Substitutions in a minibinder against Fasciclin-1

The target is the FAS1 domain of Fasciclin-1 from Drosophila melanogaster.

Target sequence: YTTVLGKLESDPMMSDTYKMGKFSHFNDQLNNTQRRFTYFVPRDKGWQKTELDYPSAHKKLFMADFSYHSKSILERHLAISDKEYTMKDLVKFSQESGSVILPTFRDSLSIRVEEEAGRYVIIWNYKKINVYRPDVECTNGIIHVIDYPL

Starting binder sequence: QLSKSDLLKELEEFKKTLEEDPSFAAFLLMKYAEYASNSNIPVDPKDVKTVEDVEKVFEKLLQ

Structure prediction before any mutation:
Amino acid sequence: YTTVLGKLESDPMMSDTYKMGKFSHFNDQLNNTQRRFTYFVPRDKGWQKTELDYPSAHKKLFMADFSYHSKSILERHLAISDKEYTMKDLVKFSQESGSVILPTFRDSLSIRVEEEAGRYVIIWNYKKINVYRPDVECTNGIIHVIDYPL
Amino acid sequence: QLSKSDLLKELEEFKKTLEEDPSFAAFLLMKYAEYASNSNIPVDPKDVKTVEDVEKVFEKLLQ
């Protein structure tokens, strides 16, 4: 296993999220082994969907000159707590409470996670976001690779 | 939840961005409105053209 940062750096599926976090210095925290991260990482094809809908904004998110905003968006994808959360944990808590409220650096992330036909779906702000690769274990947390940015 | 002082700081960054790139600022406002825990304020980027438009959305977020 590697840290969350090491996994982001090595996996080509997550290269855009890695780049976005590098320019903004968001990634500097992801090597911290004293924290437990649950990171919802959009795969590169997910960022391509943003490019279709908002091509000028997409371009700017990957420029260092706008790194304040890029960091702010990434902060909403990173939950920090006493433990990492597996997809089964998230489904269980969603069933028990209707939603899961996860702490982030800025604010809480409120989601519901369901299992449909052997796959996981995140429901956030009435949007359904498919989980492409759940439960990627790291030494300091867990990554869930998702099909579209939060 | 974001504090009021954090939201006011975000507003100043958004005003700066609006002057530089109105379409990017409108996209960001849509995203930040989506992130606000006490708001279901839909924001269409096409409707965000002026500082007043940005201020109206932040007023709702600060409630």

All structures and binding outcomes here are computed predictions, and none has been checked by experiment.

1. Does F24T reduce the binder's affinity for the target? Yes, predicted affinity decreases. F24, on the binder's second helix, lies against the target's A57, K60, L61, F66 and H69. With threonine there, the binder cannot be placed reliably, probably because a small polar side chain cannot cover this largely nonpolar patch. The starting design stays.

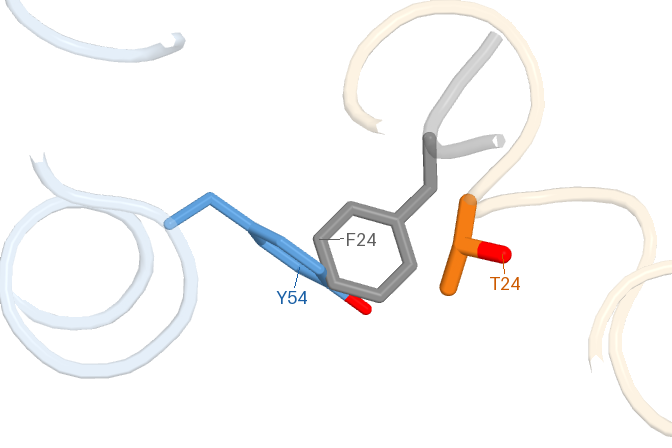
F24T is shown near target Y54, with the old binder laid onto the new pose, the old side chain gray, the new one orange and the target residue blue. Here and below, any dashes link polar atoms that lie close in one sampled model; the text follows the consensus of the predictions, so the two can differ.

2. Does E13L affect how the binder binds the target? It doesn't appear to: predicted binding is about the same. E13, on the binder's first helix, rests against target Y68. The leucine variant has no dependable pose, so contacts cannot explain the tie, and the starting design is kept.

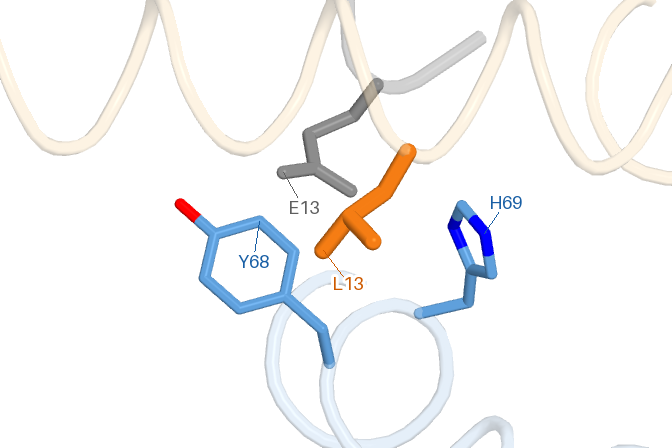
E13L is shown with target Y68 and H69.

3. What is the predicted effect of M30K on binding? Positive, and strongly so. In the binder's second helix, methionine only leans on target Y54, whereas lysine hydrogen-bonds to it. Elsewhere, binder E10 gains a salt bridge to target R76, binder E13 a backbone hydrogen bond to target H69, and binder T17 a contact with target F66. Together these seem to outweigh the lysine's closeness to the positive target K127 and a lost contact between binder F24 and target H69. This becomes the best design so far.

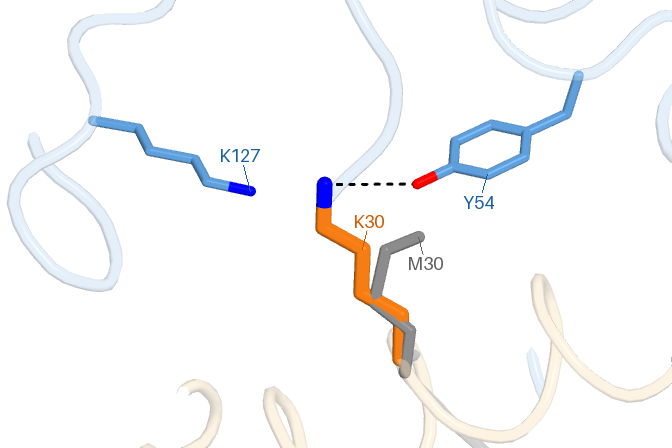
M30K is shown with target Y54 and K127.

4. How does E10D affect the binder's affinity? Predicted affinity increases greatly. On the binder's first helix, glutamate touches and hydrogen-bonds to target Y68, hydrogen-bonds to target S72 and pairs with target R76. Aspartate, one carbon shorter, still holds that tyrosine but forms its salt bridge with target R106. The pose shifts, giving up some hydrogen bonds while bringing binder Q1 and L2 onto target D107 and binder F14 onto target H69. The gain may come from this reseating as a whole. E10D is carried forward.

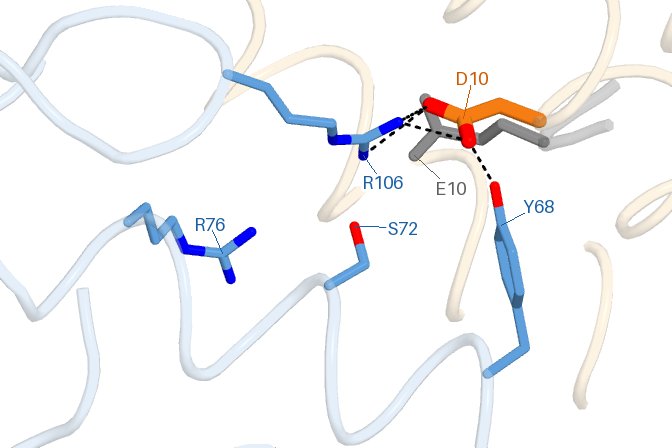
E10D is shown with target Y68, S72, R76 and R106.

5. What consequence does K31M+E34Q have for binding? Essentially none is predicted. Both positions lie on the binder's second helix. Methionine removes a positive charge near target K127 but only grazes target I73, R76 and L150. Glutamine keeps the backbone hydrogen bond to target N125 and trades a salt bridge with target K127 for a hydrogen bond to target Y126. Less repulsion may offset the lost attraction. Neither substitution is kept.

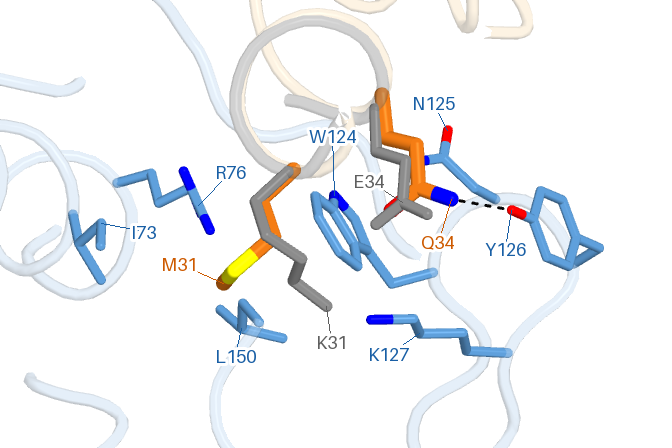
K31M+E34Q is shown with target I73, R76, W124, N125, Y126, K127 and L150.

6. Is E13S+D21N beneficial, detrimental or neutral? Detrimental, with a large predicted loss. Serine in the binder's first helix gives up target Y68 and only brushes target D65 and F66. Asparagine, in the following loop, replaces a salt bridge to target K60 with a hydrogen bond and packing. The pose also moves, taking binder Q1 and L2 off target D107. Either substitution could be responsible, and both are dropped.

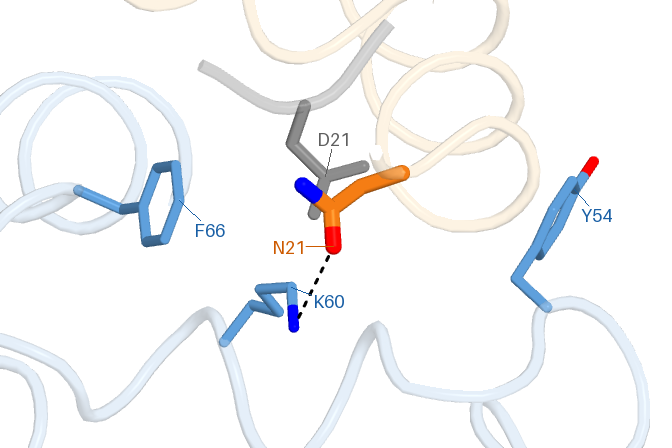
D21N is shown with target Y54, K60 and F66.

7. Does E13L+L28Y reduce affinity for the target? Yes, modelled affinity falls sharply. In the best design so far, binder E13 lies against target Y68, and binder L28, on the second helix, against target H69. The variant finds no reliable pose and is set aside. Tyrosine may be too bulky here, but E13L was tried alone only in an earlier design, so L28Y cannot be singled out.

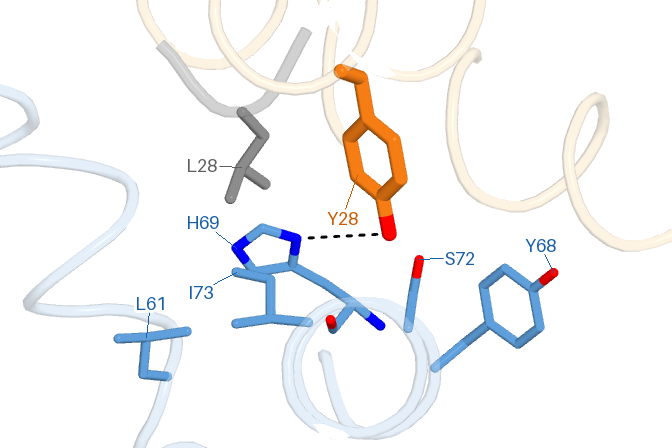
L28Y is shown with target L61, Y68, H69, S72 and I73.

8. Does F27I affect how the binder binds? It seems to: predicted binding weakens greatly. F27, on the binder's second helix, covers target D53, Y54 and A57, and with isoleucine the binder's placement becomes uncertain. Being hydrophobic is apparently not enough, perhaps because a branched side chain lacks the ring's reach and flat face. Phenylalanine stays.

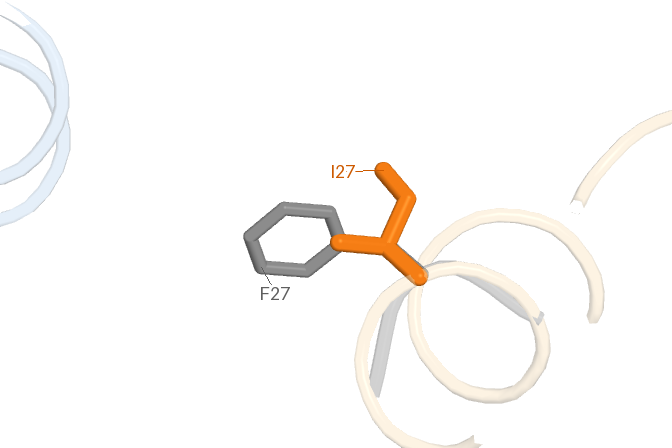
F27I is shown with the old binder laid onto the new pose and no target residue close enough to draw.

9. What is the expected effect of K9E+F24A on binding? Negative, by a wide margin. Binder K9, on the first helix, touches target Y68, while binder F24 nestles among target Y54, A57, K60, L61 and F66. No trustworthy pose remains after the change. Losing the ring is a likely cause, given the result for F24T, though the charge reversal may contribute. Neither substitution is retained.

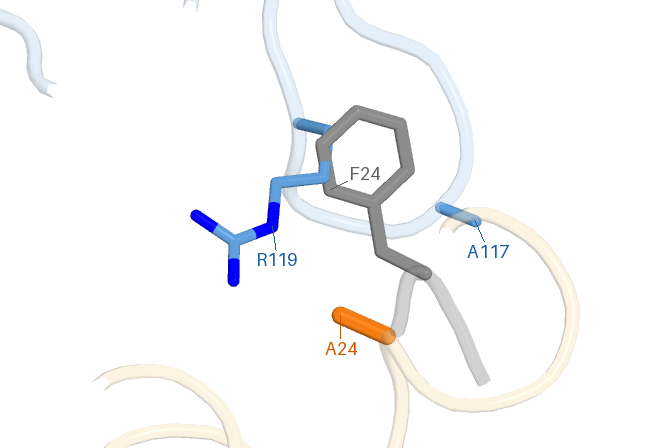
F24A is shown near target A117 and R119, with the old binder laid onto the new pose.

10. How does E13F affect affinity for the target? Computed affinity decreases steeply. Phenylalanine lies against target Y68 just as glutamate does, so the local contact does not explain the drop. The pose shifts, however: binder K9 leaves target Y68, binder F14 leaves target H69, and binder Q1 moves from target D107 to the backbone of target T104 and F105. The ring may push the first helix into a poorer position. Glutamate is retained.

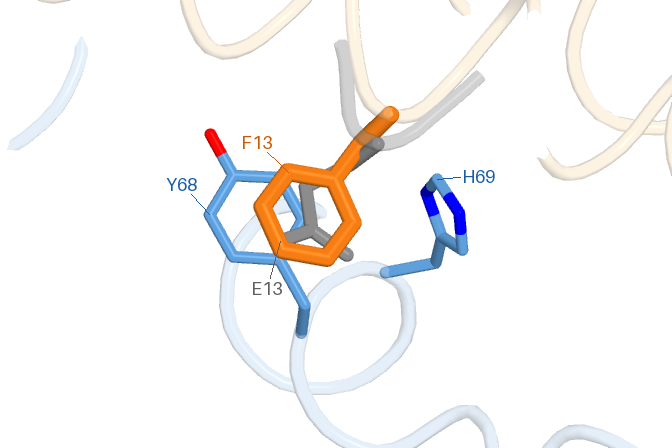
E13F is shown with target Y68 and H69.

11. What consequence does E20K+N38G have for binding? Binding is predicted to become slightly stronger. At the end of the binder's first helix, E20 sits near the similarly negative target D65, and lysine turns that repulsion into a salt bridge. Binder N38, in a loop, has no steady target contact, and glycine only skims target N125 and Y126. The hydrogen bond to target D107 also passes from binder S37 to binder Y35. The charge pairing is a plausible reason, but no variant isolates it. Both substitutions join the best design so far.

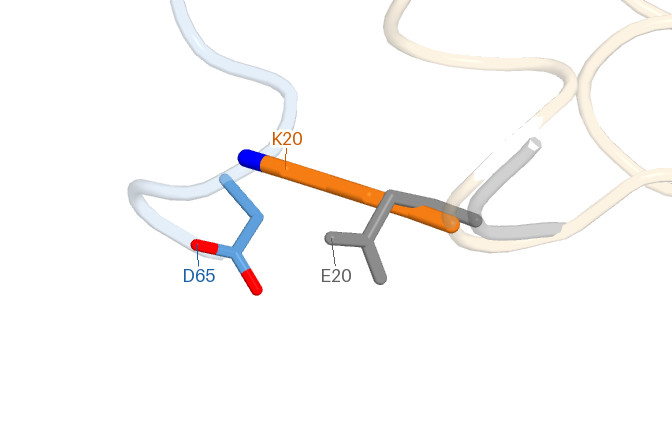
E20K is shown with target D65.

12. Which label fits S5E: beneficial, detrimental or neutral? Neutral, according to the prediction. Neither side chain makes lasting contact with the target from this spot early in the binder's first helix, which probably explains the tie. A salt bridge between binder K31 and target D53 disappears at no evident cost. S5E is not adopted.

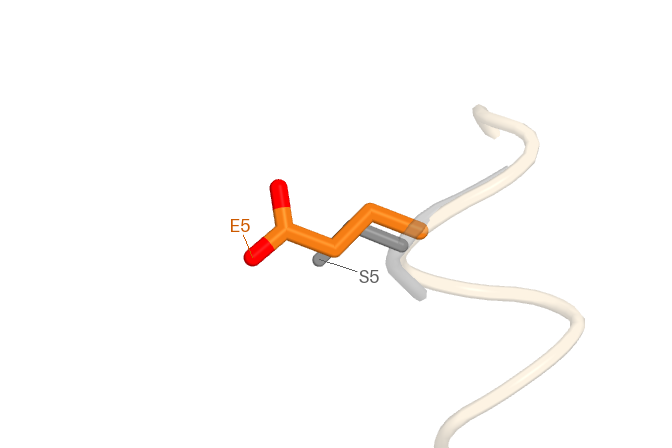
S5E is shown with no target residue near enough to draw.

13. Does D6W reduce the binder's affinity? No, predicted affinity seems steady. On the binder's first helix, aspartate touches target R106, and tryptophan reaches target F105 as well. Meanwhile, binder L2 and Y35 lose contacts with target D107, and binder K31 loses its salt bridge to target D53. The gains and losses may cancel, and aspartate stays.

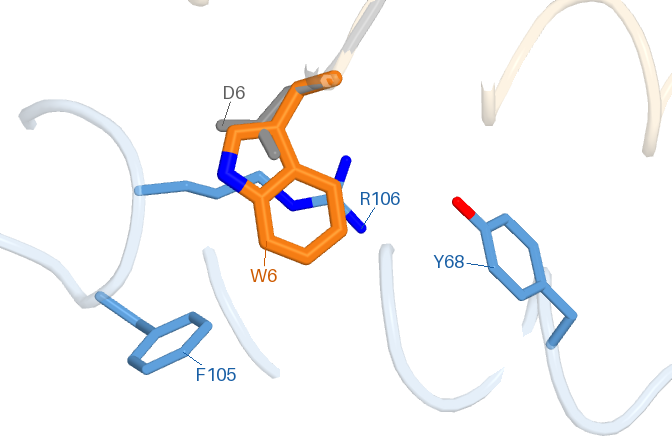
D6W is shown with target Y68, F105 and R106.

14. Does D21Q+Y35T affect how the binder binds? It doesn't appear to: modelled binding is about level. In the binder's loop, glutamine still touches target F66 and holds target K60 by a hydrogen bond instead of a salt bridge. On the second helix, threonine keeps tyrosine's contact with target W124 but loses target R76 and D107. A new backbone hydrogen bond from binder S37 to target D107 may partly compensate. The pair is not carried forward.

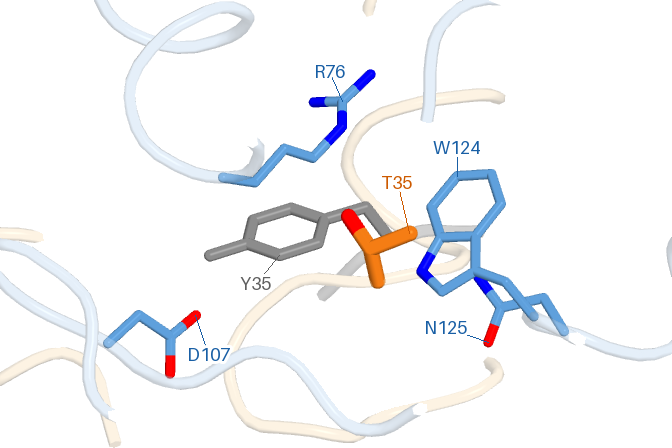
Y35T is shown with target R76, D107, W124 and N125.

15. What is the predicted effect of F24E on binding? Negative, and heavily so. Binder F24 makes a backbone hydrogen bond to target Y54 and fills the patch formed by target Y54, A57, K60, L61 and F66. Glutamate leaves no convincing pose. Even with target K60 nearby, a charge seems unable to replace the ring's nonpolar surface. Phenylalanine remains.

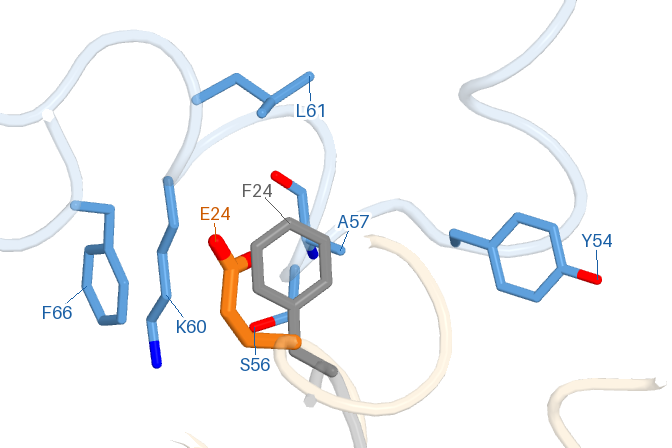
F24E is shown with target Y54, S56, A57, K60, L61 and F66.

The best design overall is variant 11, which carries E10D+E20K+M30K+N38G and is predicted to bind far better than the start, in a confidently modelled pose.

Final binder sequence: QLSKSDLLKDLEEFKKTLEKDPSFAAFLLKKYAEYASGSNIPVDPKDVKTVEDVEKVFEKLLQ

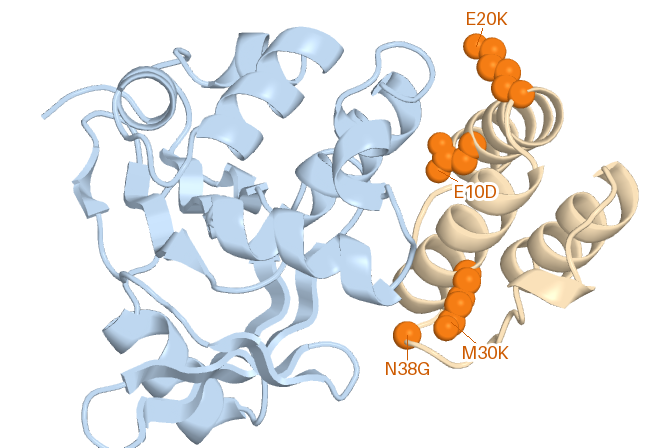
The final complex is shown with the target pale blue, the binder pale orange and the side chains that differ from the start as orange spheres.

What does this target want from a binder? The predictions favor phenylalanines at binder positions 24 and 27, covering the patch around target Y54, A57, L61 and F66. Around them, they favor aspartate at binder position 10, facing target Y68 and R106, and lysine at binder position 30, although its hydrogen bond to target Y54 is not among the final contacts. Lysine at binder position 20, opposite target D65, helps slightly in combination with glycine at 38.

Binder positions 5 and 6 tolerate the substitutions tried, and K31M+E34Q and D21Q+Y35T suggest that some salt bridges are replaceable. The predictions argue against a small or acidic side chain at binder position 24, isoleucine at 27 and phenylalanine at 13. Less certainly, they favor keeping binder E13 and L28 against target Y68 and H69.